Q: What is the target?

A: It is HesB, an Fe-S cluster assembly protein from Pseudonocardiaceae, possibly just one domain of it. All binding effects and structures here are computed, not measured.

Q: Here is the target sequence: MLVLTPAAVAVVNTLTTAQGWSEDAGLRISAADAPEEGRLQVELAPEPAAQDQVLADSGARVFLDPSAASTLDDKVLDADIDEQGAAHFVLGAQTNDNHTP

And here is the starting minibinder, 81 residues long: GPSWRFGPNVTIDPERGRGFLFLELQDPEGEVAIWAINLPPDPEERRRLIERFARRIERALAEGPENPFEALREIVREVLQ

Structure prediction before any mutation:
Amino acid sequence: MLVLTPAAVAVVNTLTTAQGWSEDAGLRISAADAPEEGRLQVELAPEPAAQDQVLADSGARVFLDPSAASTLDDKVLDADIDEQGAAHFVLGAQTNDNHTP
Amino acid sequence: GPSWRFGPNVTIDPERGRGFLFLELQDPEGEVAIWAINLPPDPEERRRLIERFARRIERALAEGPENPFEALREIVREVLQ
Repeated sequence: MLVLTPAAVAVVNTLTTAQGWSEDAGLRISAADAPEEGRLQVELAPEPAAQDQVLADSGARVFLDPSAASTLDDKVLDADIDEQGAAHFVLGAQTNDNHTP
Repeated sequence: GPSWRFGPNVTIDPERGRGFLFLELQDPEGEVAIWAINLPPDPEERRRLIERFARRIERALAEGPENPFEALREIVREVLQ
């Protein structure tokens, strides 16, 4: 399952709060045009879609459609915000020497 | 090789006039970078900003930069400065 760093949690929370939507809002990651090689697209969504995997941490929510959930299963989402307010997210590989209880 | 994915997904709250432009890049090794950029509330400024990003990204795709992640970061820095 996709893992969020503490920085990514903070940035996602900042983006959804700034938008001013409901408490159910989150960053939604989905497969762009399903036949393409696992390319992703990102948006802010007011709520998850019916089949989304929902990741929740400290008020931050990330929604993954089934294809994105599979593609990102072994990834980490990290993030920061620059001085001009642009958020920068990076998805990279998890350390694979750990196992989850 | 990897294709740049330019995804100008815009989320606008009409009551607040706020929104974000998302710019996405993925390479064949699976690394993904996503920039979320605040859009100004004025619709004309918003449109112009989105068009500046679109033009710069289109140019970068045509040039085929050696490091597309740095090219995207530079575009963000230059357009927002």

Where does it sit?

A: It is modelled against a largely hydrophobic site that includes the target's helical Leu15 and strand residues Val42, Leu44 and Leu91. The binder's third strand pairs through backbone hydrogen bonds with target Ala87, Phe89 and Leu91, while its first strand runs near target Arg39 and Val42.

Q: The first candidate carries the substitutions D13M and I34V. Is the binder predicted to become less sticky?

A: Yes, less sticky, so the start remains the running best. On binder strand 3, the smaller Val34 keeps the backbone pairing and packs against target Val42 and Phe89. On strand 1, position 13 trades a faint touch of target Trp21 for one of Val42, and binder Asn9 loses its hydrogen bond to that valine's backbone. Either substitution could be responsible.

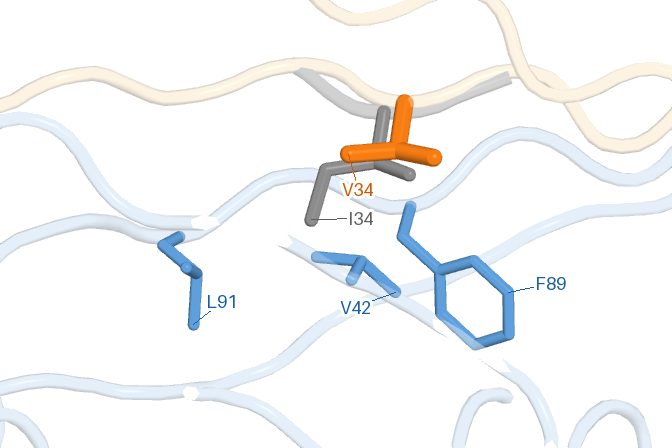
I34V beside target Val42, Phe89 and Leu91, with the old side chain gray, the new one orange and target residues blue. Here and below, any dashes link polar atoms that lie close in one sampled model; the text goes by what most predictions agree on, which may be fewer bonds.

Q: Is predicted binding impaired by Q26E?

A: Not at all; it is enhanced, and this becomes the running best. On binder strand 2, both glutamine and glutamate only graze target Gly38 and Arg39. A negative charge near that arginine may help, though no salt bridge appears.

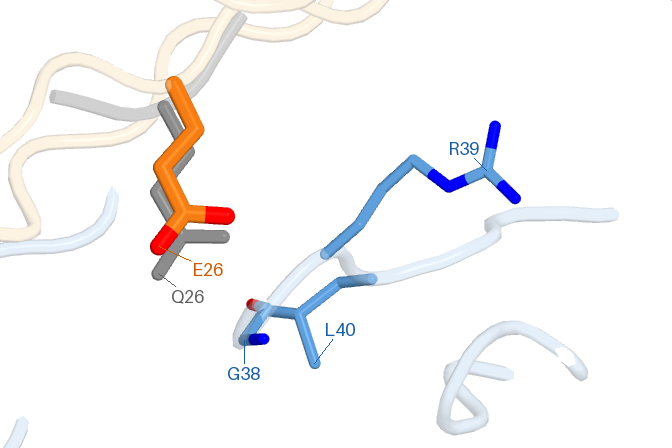
Q26E with target Gly38, Arg39 and Leu40.

Q: Up, down or flat: where does predicted binding go with I37D and L80R?

A: Far down, with no reliable pose, so both are dropped. Binder Ile37, on strand 3, grazes target Ala86, and Leu80, on helix 2, rests against target Gln84. Charging these hydrophobic positions may disturb the fold or the interface.

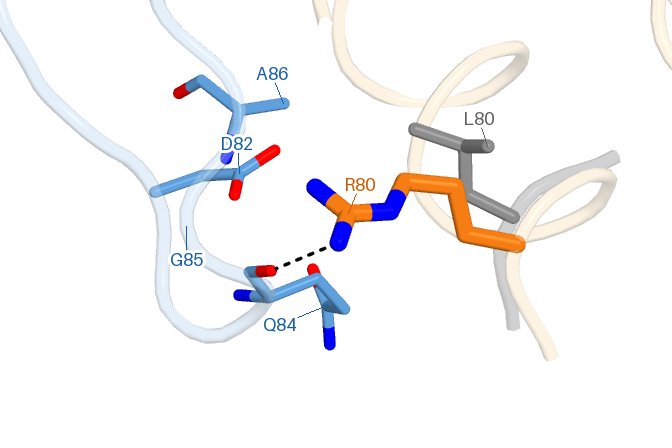
L80R with target Asp82, Gln84, Gly85 and Ala86.

Q: Do E24V, E31L, A33S and F53L make the modelled binder less sticky?

A: No, stickier, and all four enter the running best. Binder Val24, on strand 2, packs against target Val42, where glutamate only brushed Leu40 and Gln41. On strand 3, Ser33 adds a hydrogen bond to target His88 that alanine cannot make, and Leu31 exchanges contact with target Pro101 for light touches around Leu91. Binder position 53, on helix 1, stays off the interface. Val24 and Ser33 are plausible contributors, but neither is isolated.

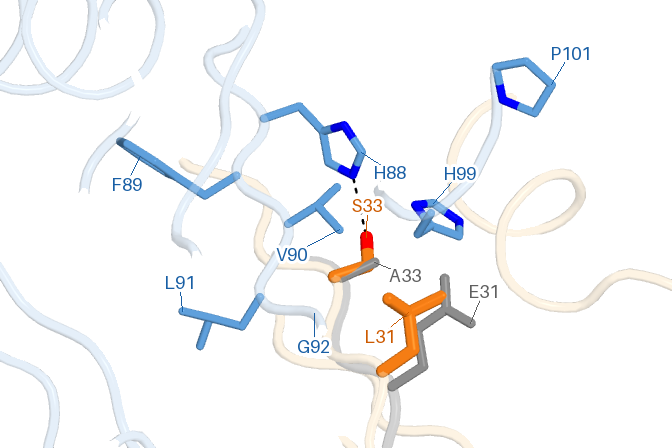
E31L and A33S near target His88, Val90, Leu91 and Pro101.

Q: Does S33R impair computed binding?

A: Yes, severely, and Ser33 stays. The binder's arginine loses the hydrogen bond to target His88 and merely skims that strand, while binder Asn9 lets go of target Val42. A long, charged side chain seems to suit this spot poorly.

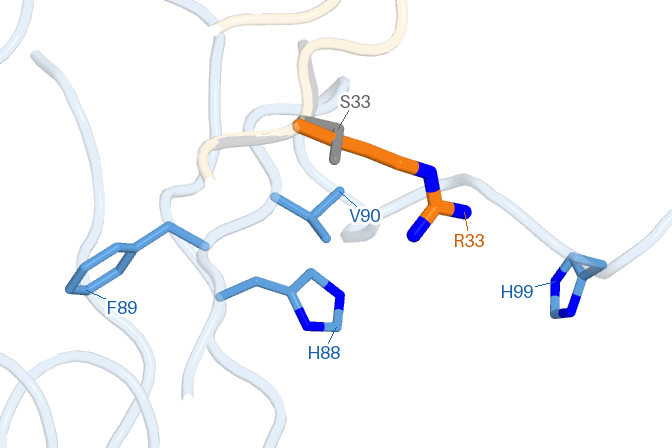
S33R with target His88, Phe89, Val90 and His99.

Q: Is the prediction up, down or flat for N9L, L31I, F69S and R73Y?

A: Sharply down; none is kept. Binder Leu9 loses asparagine's hydrogen bond to the target's Val42 backbone. Binder Tyr73, on helix 2, loses arginine's bond to target His88, and Ser33 loses its own. Binder positions 31 and 69 change little in contact, so the missing polar links are the likelier cause.

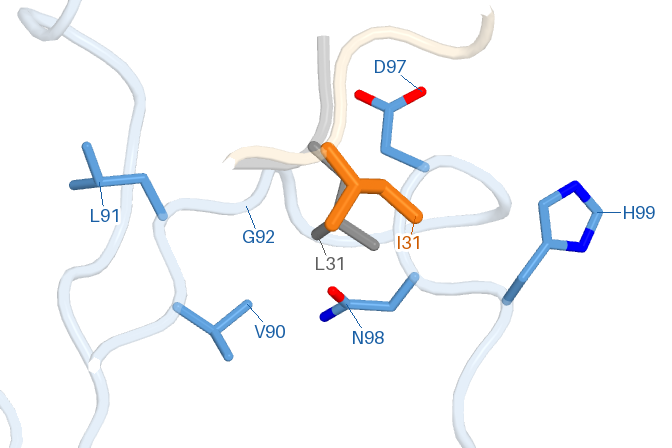
L31I with target Val90, Leu91, Gly92 and His99.

Q: With R5Y, R16W, L31T and R77N, is the candidate expected to be less sticky?

A: Yes, much less, and it is set aside. Binder Tyr5, on strand 1, still meets target Arg39 but loses arginine's backbone bond to Glu37. The binder's loop residue Trp16 gains packing against target Glu43, while Thr31 and Asn77 shed only faint contacts. These changes do not clearly explain so large a drop.

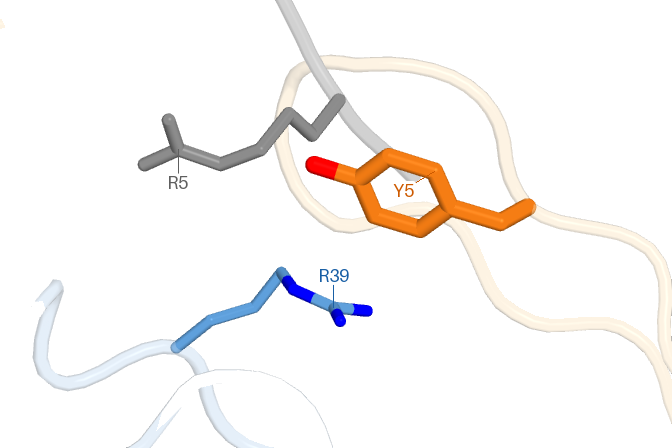
R5Y near target Arg39, with the old binder laid onto the new pose.

Q: Is binding impaired in the model by I34T and R77E?

A: Yes, badly, and no trustworthy pose emerges. The running best keeps Ile34, which nestles among target Val42, Phe89 and Leu91; threonine would bring a hydroxyl into that greasy patch. Binder Arg77, on helix 2, lies near target Glu83, so glutamate could also be repelled.

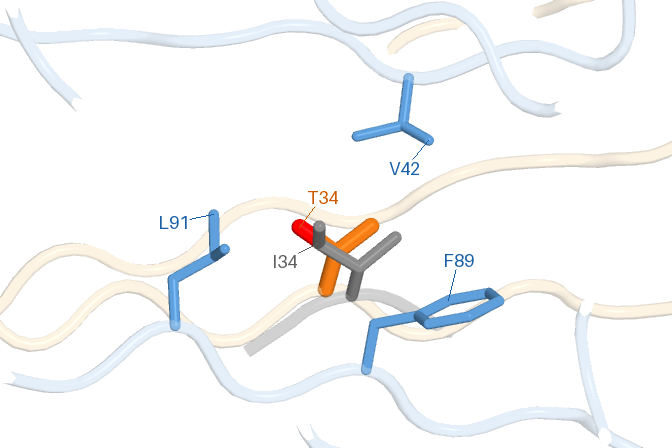
I34T with target Val42, Phe89 and Leu91.

Q: Which way does predicted binding move with S33N, A36S, V76A and R77K?

A: Steeply down, with a shifted pose, so nothing carries forward. Binder Asn33 still bonds to target His88. Ser36, on binder strand 3, adds a bond to the target's Ala87 backbone but loses alanine's packing against Leu15. Binder positions 76 and 77 lose their light contacts. An added hydrogen bond evidently guarantees no gain.

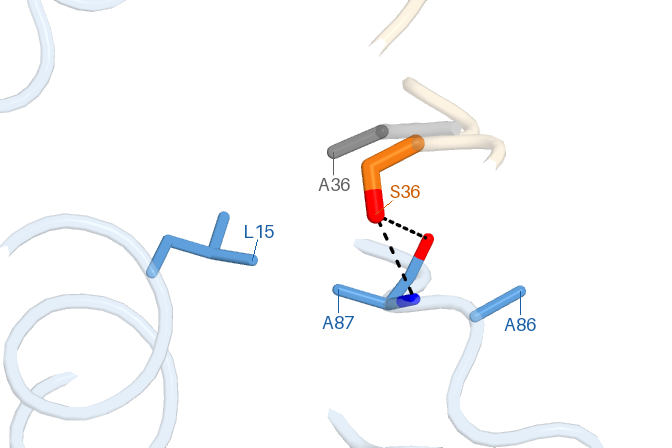
A36S with target Leu15, Ala86 and Ala87.

Q: Do R5T and F69A lower the predicted stickiness?

A: Yes, and both are discarded. Binder Thr5 gives up target Glu37 and only brushes Arg39. Position 69, on binder helix 2, has no stable target contact either way, though removing its ring might weaken the binder's own packing.

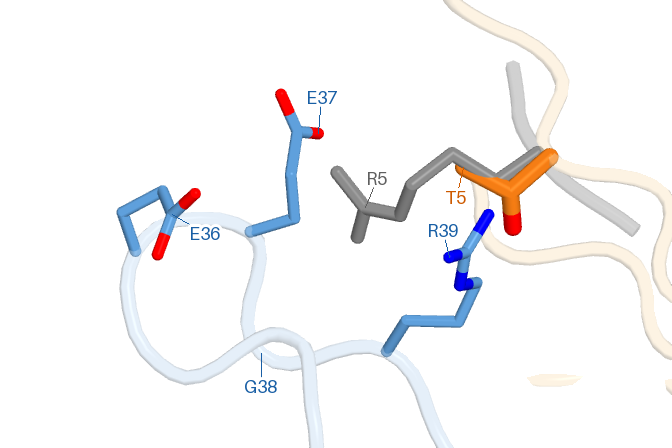
R5T with target Glu36, Glu37, Gly38 and Arg39.

Q: Is computed binding impaired by N9D, R16K, A36V and F69V?

A: Yes, greatly, leaving the running best unchanged. Binder Asp9 lacks the amide donor and loses the bond to the target's Val42 backbone. Binder Val36 reaches target Ala87 and Phe89 as well as Leu15, which might crowd the paired strands. Lys16 and Val69 hold no lasting contact. The blame cannot be divided.

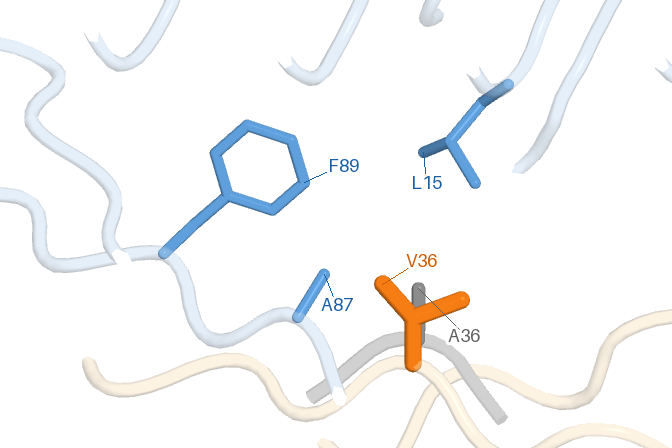
A36V with target Leu15, Ala87 and Phe89.

Q: Up, down or flat in the model for F20Y, F22H, V32I and I34K?

A: Far down, without a dependable pose; all are rejected. Binder Phe20 and Phe22, on strand 2, together cover target Leu15, Leu27, Val42 and Leu44, and Val32 lies against target Leu91. Polar rings and a charge at position 34 probably clash with this hydrophobic surface.

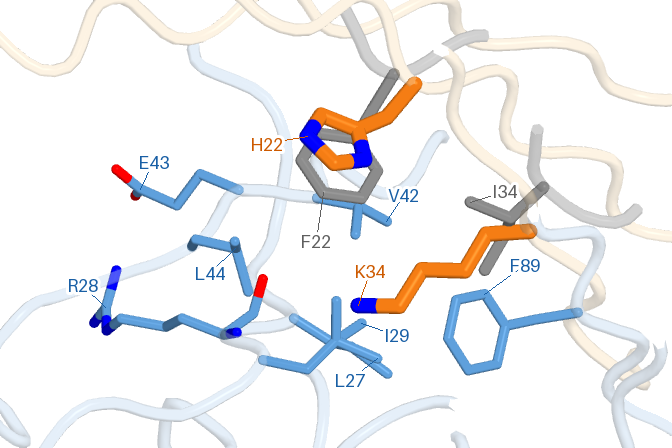
F22H and I34K near target Leu27, Val42, Leu44 and Phe89, with the variant laid onto the earlier design's pose.

Q: Is the E45A candidate predicted to be less sticky?

A: No, about equally sticky, and it is not adopted. This position on binder helix 1 makes no persistent target contact with either side chain. Binder Arg5 swaps its backbone bond to target Glu37 for a salt bridge, with no evident benefit.

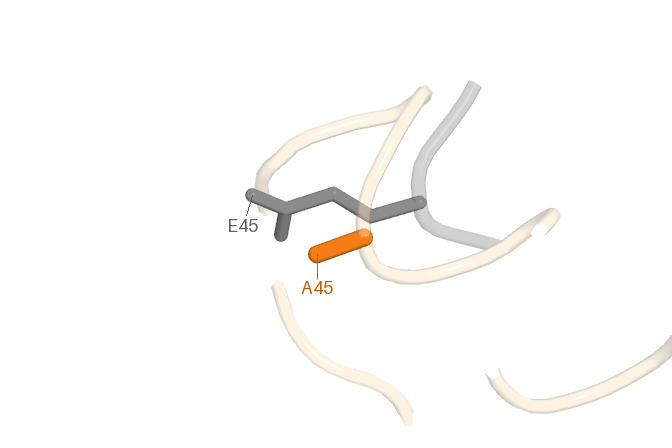
E45A, with no target residue close enough to be drawn.

Q: Do R18F and F20I impair predicted binding?

A: No, it is roughly preserved, and the running best stands. On binder strand 2, Phe18 packs against target Gln19 and Trp21, where arginine only grazed Gln19. Binder Ile20 keeps target Leu44 but loses Leu15. Gain and loss may cancel.

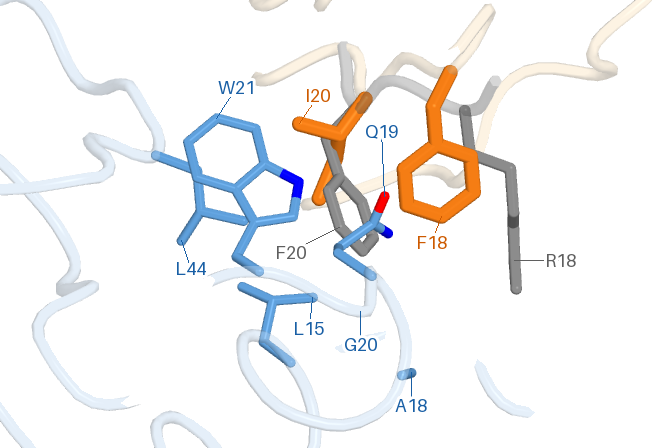
F20I and R18F with target Leu15, Gln19, Trp21 and Leu44.

Q: Do R5E, G7A, F69Y and R77E send the prediction up, down or flat?

A: Down, so they are left behind. Binder Glu5 loses target Glu37, and binder Glu77 sits near target Asp82, like charge against like. Ala7 just brushes target Leu40, and Tyr69 stays clear. Repulsion from these acidic target loops and edges is a reasonable guess.

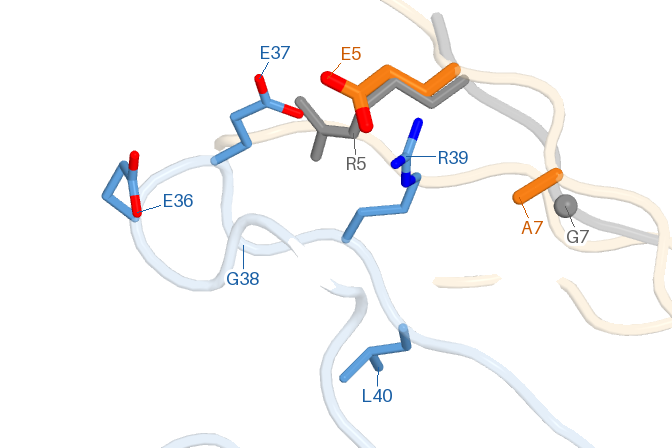
R5E and G7A with target Glu36, Glu37, Arg39 and Leu40.

Q: Does R5L leave the modelled binder less sticky?

A: No, about the same, and Arg5 is retained. Leucine loses the bond to target Glu37 and hardly reaches Arg39. Those contacts therefore look dispensable, and their loss alone is unlikely to explain the earlier drops.

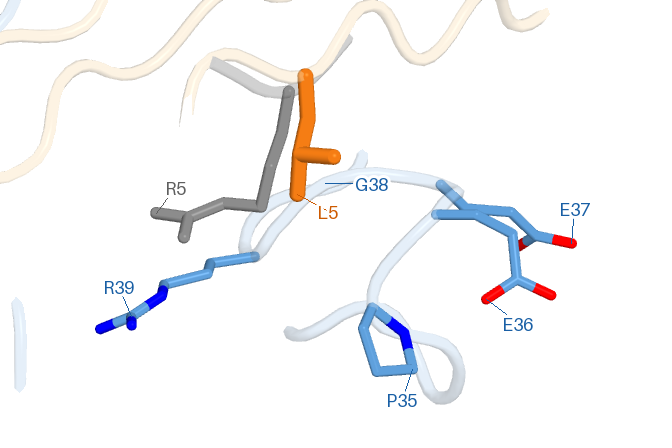
R5L with target Glu36, Glu37, Gly38 and Arg39.

Q: Is binding expected to be impaired by R5Q, L31V, I34V and A36S?

A: Yes, heavily; the pose moves and none is kept. Binder Val34 no longer reaches target Leu91, and Ser36 again trades target Leu15 for a backbone bond to Ala87. Gln5 and Val31 touch only lightly, and binder Asn9 and Trp35 lose contacts. Thinner hydrophobic packing may let the binder slide.

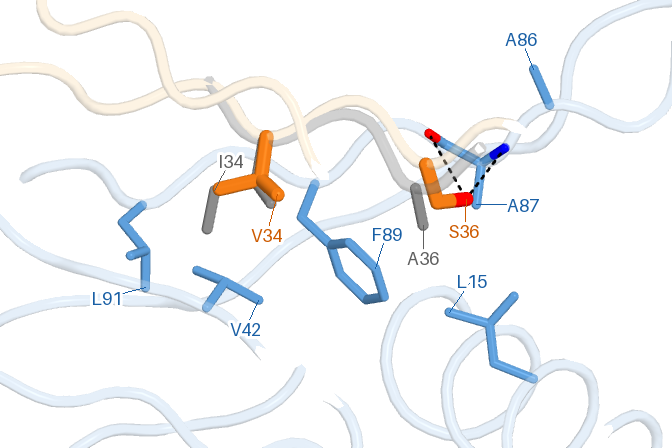
I34V and A36S with target Leu15, Val42, Ala87, Phe89 and Leu91.

Q: Up, down or flat for computed binding with R16M, F20W, F22M and L80V?

A: Down, and the running best holds. Binder Trp20 covers target Leu15 and Leu44 as phenylalanine does, but Met22 misses target Leu27. Binder Val80 pulls back from target Gln84, and Met16 loses its faint contacts. The drop may reflect looser packing despite the hydrophobic replacements.

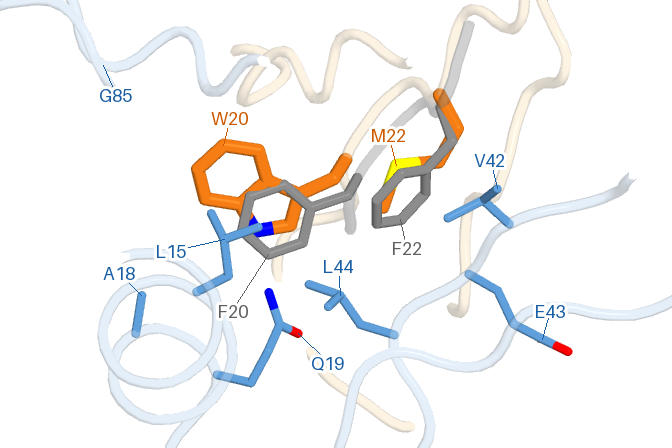
F22M and F20W with target Leu15, Val42, Glu43 and Leu44.

Q: With P8H and V32A, does predicted stickiness fall?

A: No, it rises, and both join the running best. His8, on binder strand 1, has no stable target contact, like the proline, and Ala32 keeps both backbone pairing and packing with target Leu91. Elsewhere, binder Thr11 gains a bond to the target's Leu44 backbone, Phe22 reaches target Leu15, and Glu26 meets target Arg39. Freeing a strand from proline or trimming valine may let the binder settle closer.

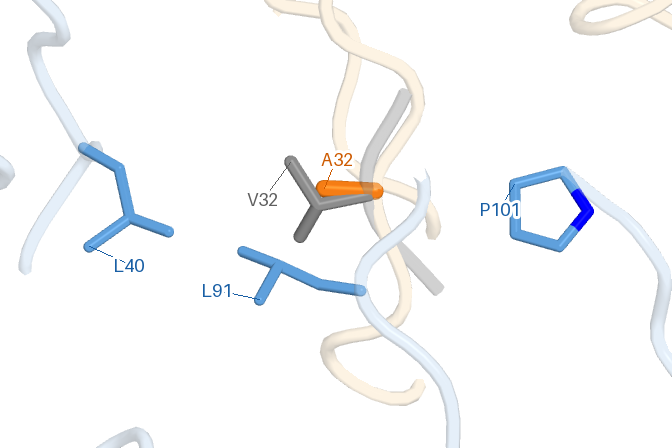
V32A with target Leu40, Leu91 and Pro101.

Q: Which design is best overall?

A: That one, combining P8H, E24V, Q26E, E31L, V32A, A33S and F53L. It is predicted to bind far better than the start, with a confidently modelled interface.

Its sequence is: GPSWRFGHNVTIDPERGRGFLFLVLEDPEGLASIWAINLPPDPEERRRLIERLARRIERALAEGPENPFEALREIVREVLQ

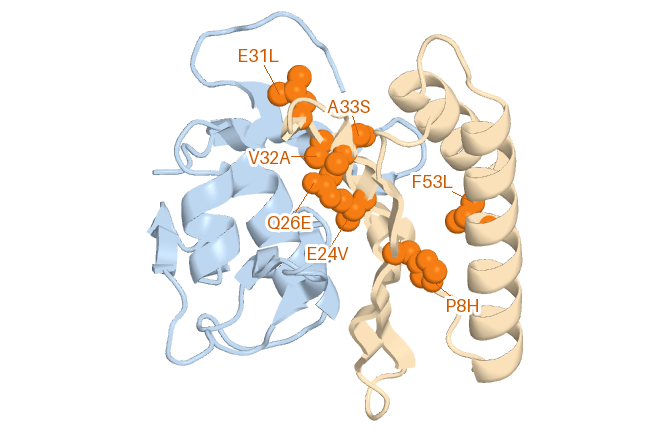
The whole final complex, with the target pale blue, the binder pale orange and side chains that differ from the start as orange spheres.

Q: What does this target want from a binder?

A: The predictions favor a strand paired with target Ala87, Phe89 and Leu91, carrying small side chains at binder positions 32 and 36, isoleucine at 34, and Trp35 over target Ala86 and His88. Beside it, they favor hydrophobic Phe20, Phe22 and Val24 covering target Leu15, Leu27, Val42 and Leu44.

Around that core, the favored polar groups are binder Asn9 and Thr11 bonding to the target backbone, Ser33 and Arg73 at target His88, and Glu26 near target Arg39. Binder positions 5 and 45 tolerate some change.

The predictions argue against arginine at binder position 33. Less certainly, since these substitutions come in groups, they disfavor smaller or polar residues at 34, serine or valine at 36, replacing Asn9, glutamate at 77, and charges at 37 and 80.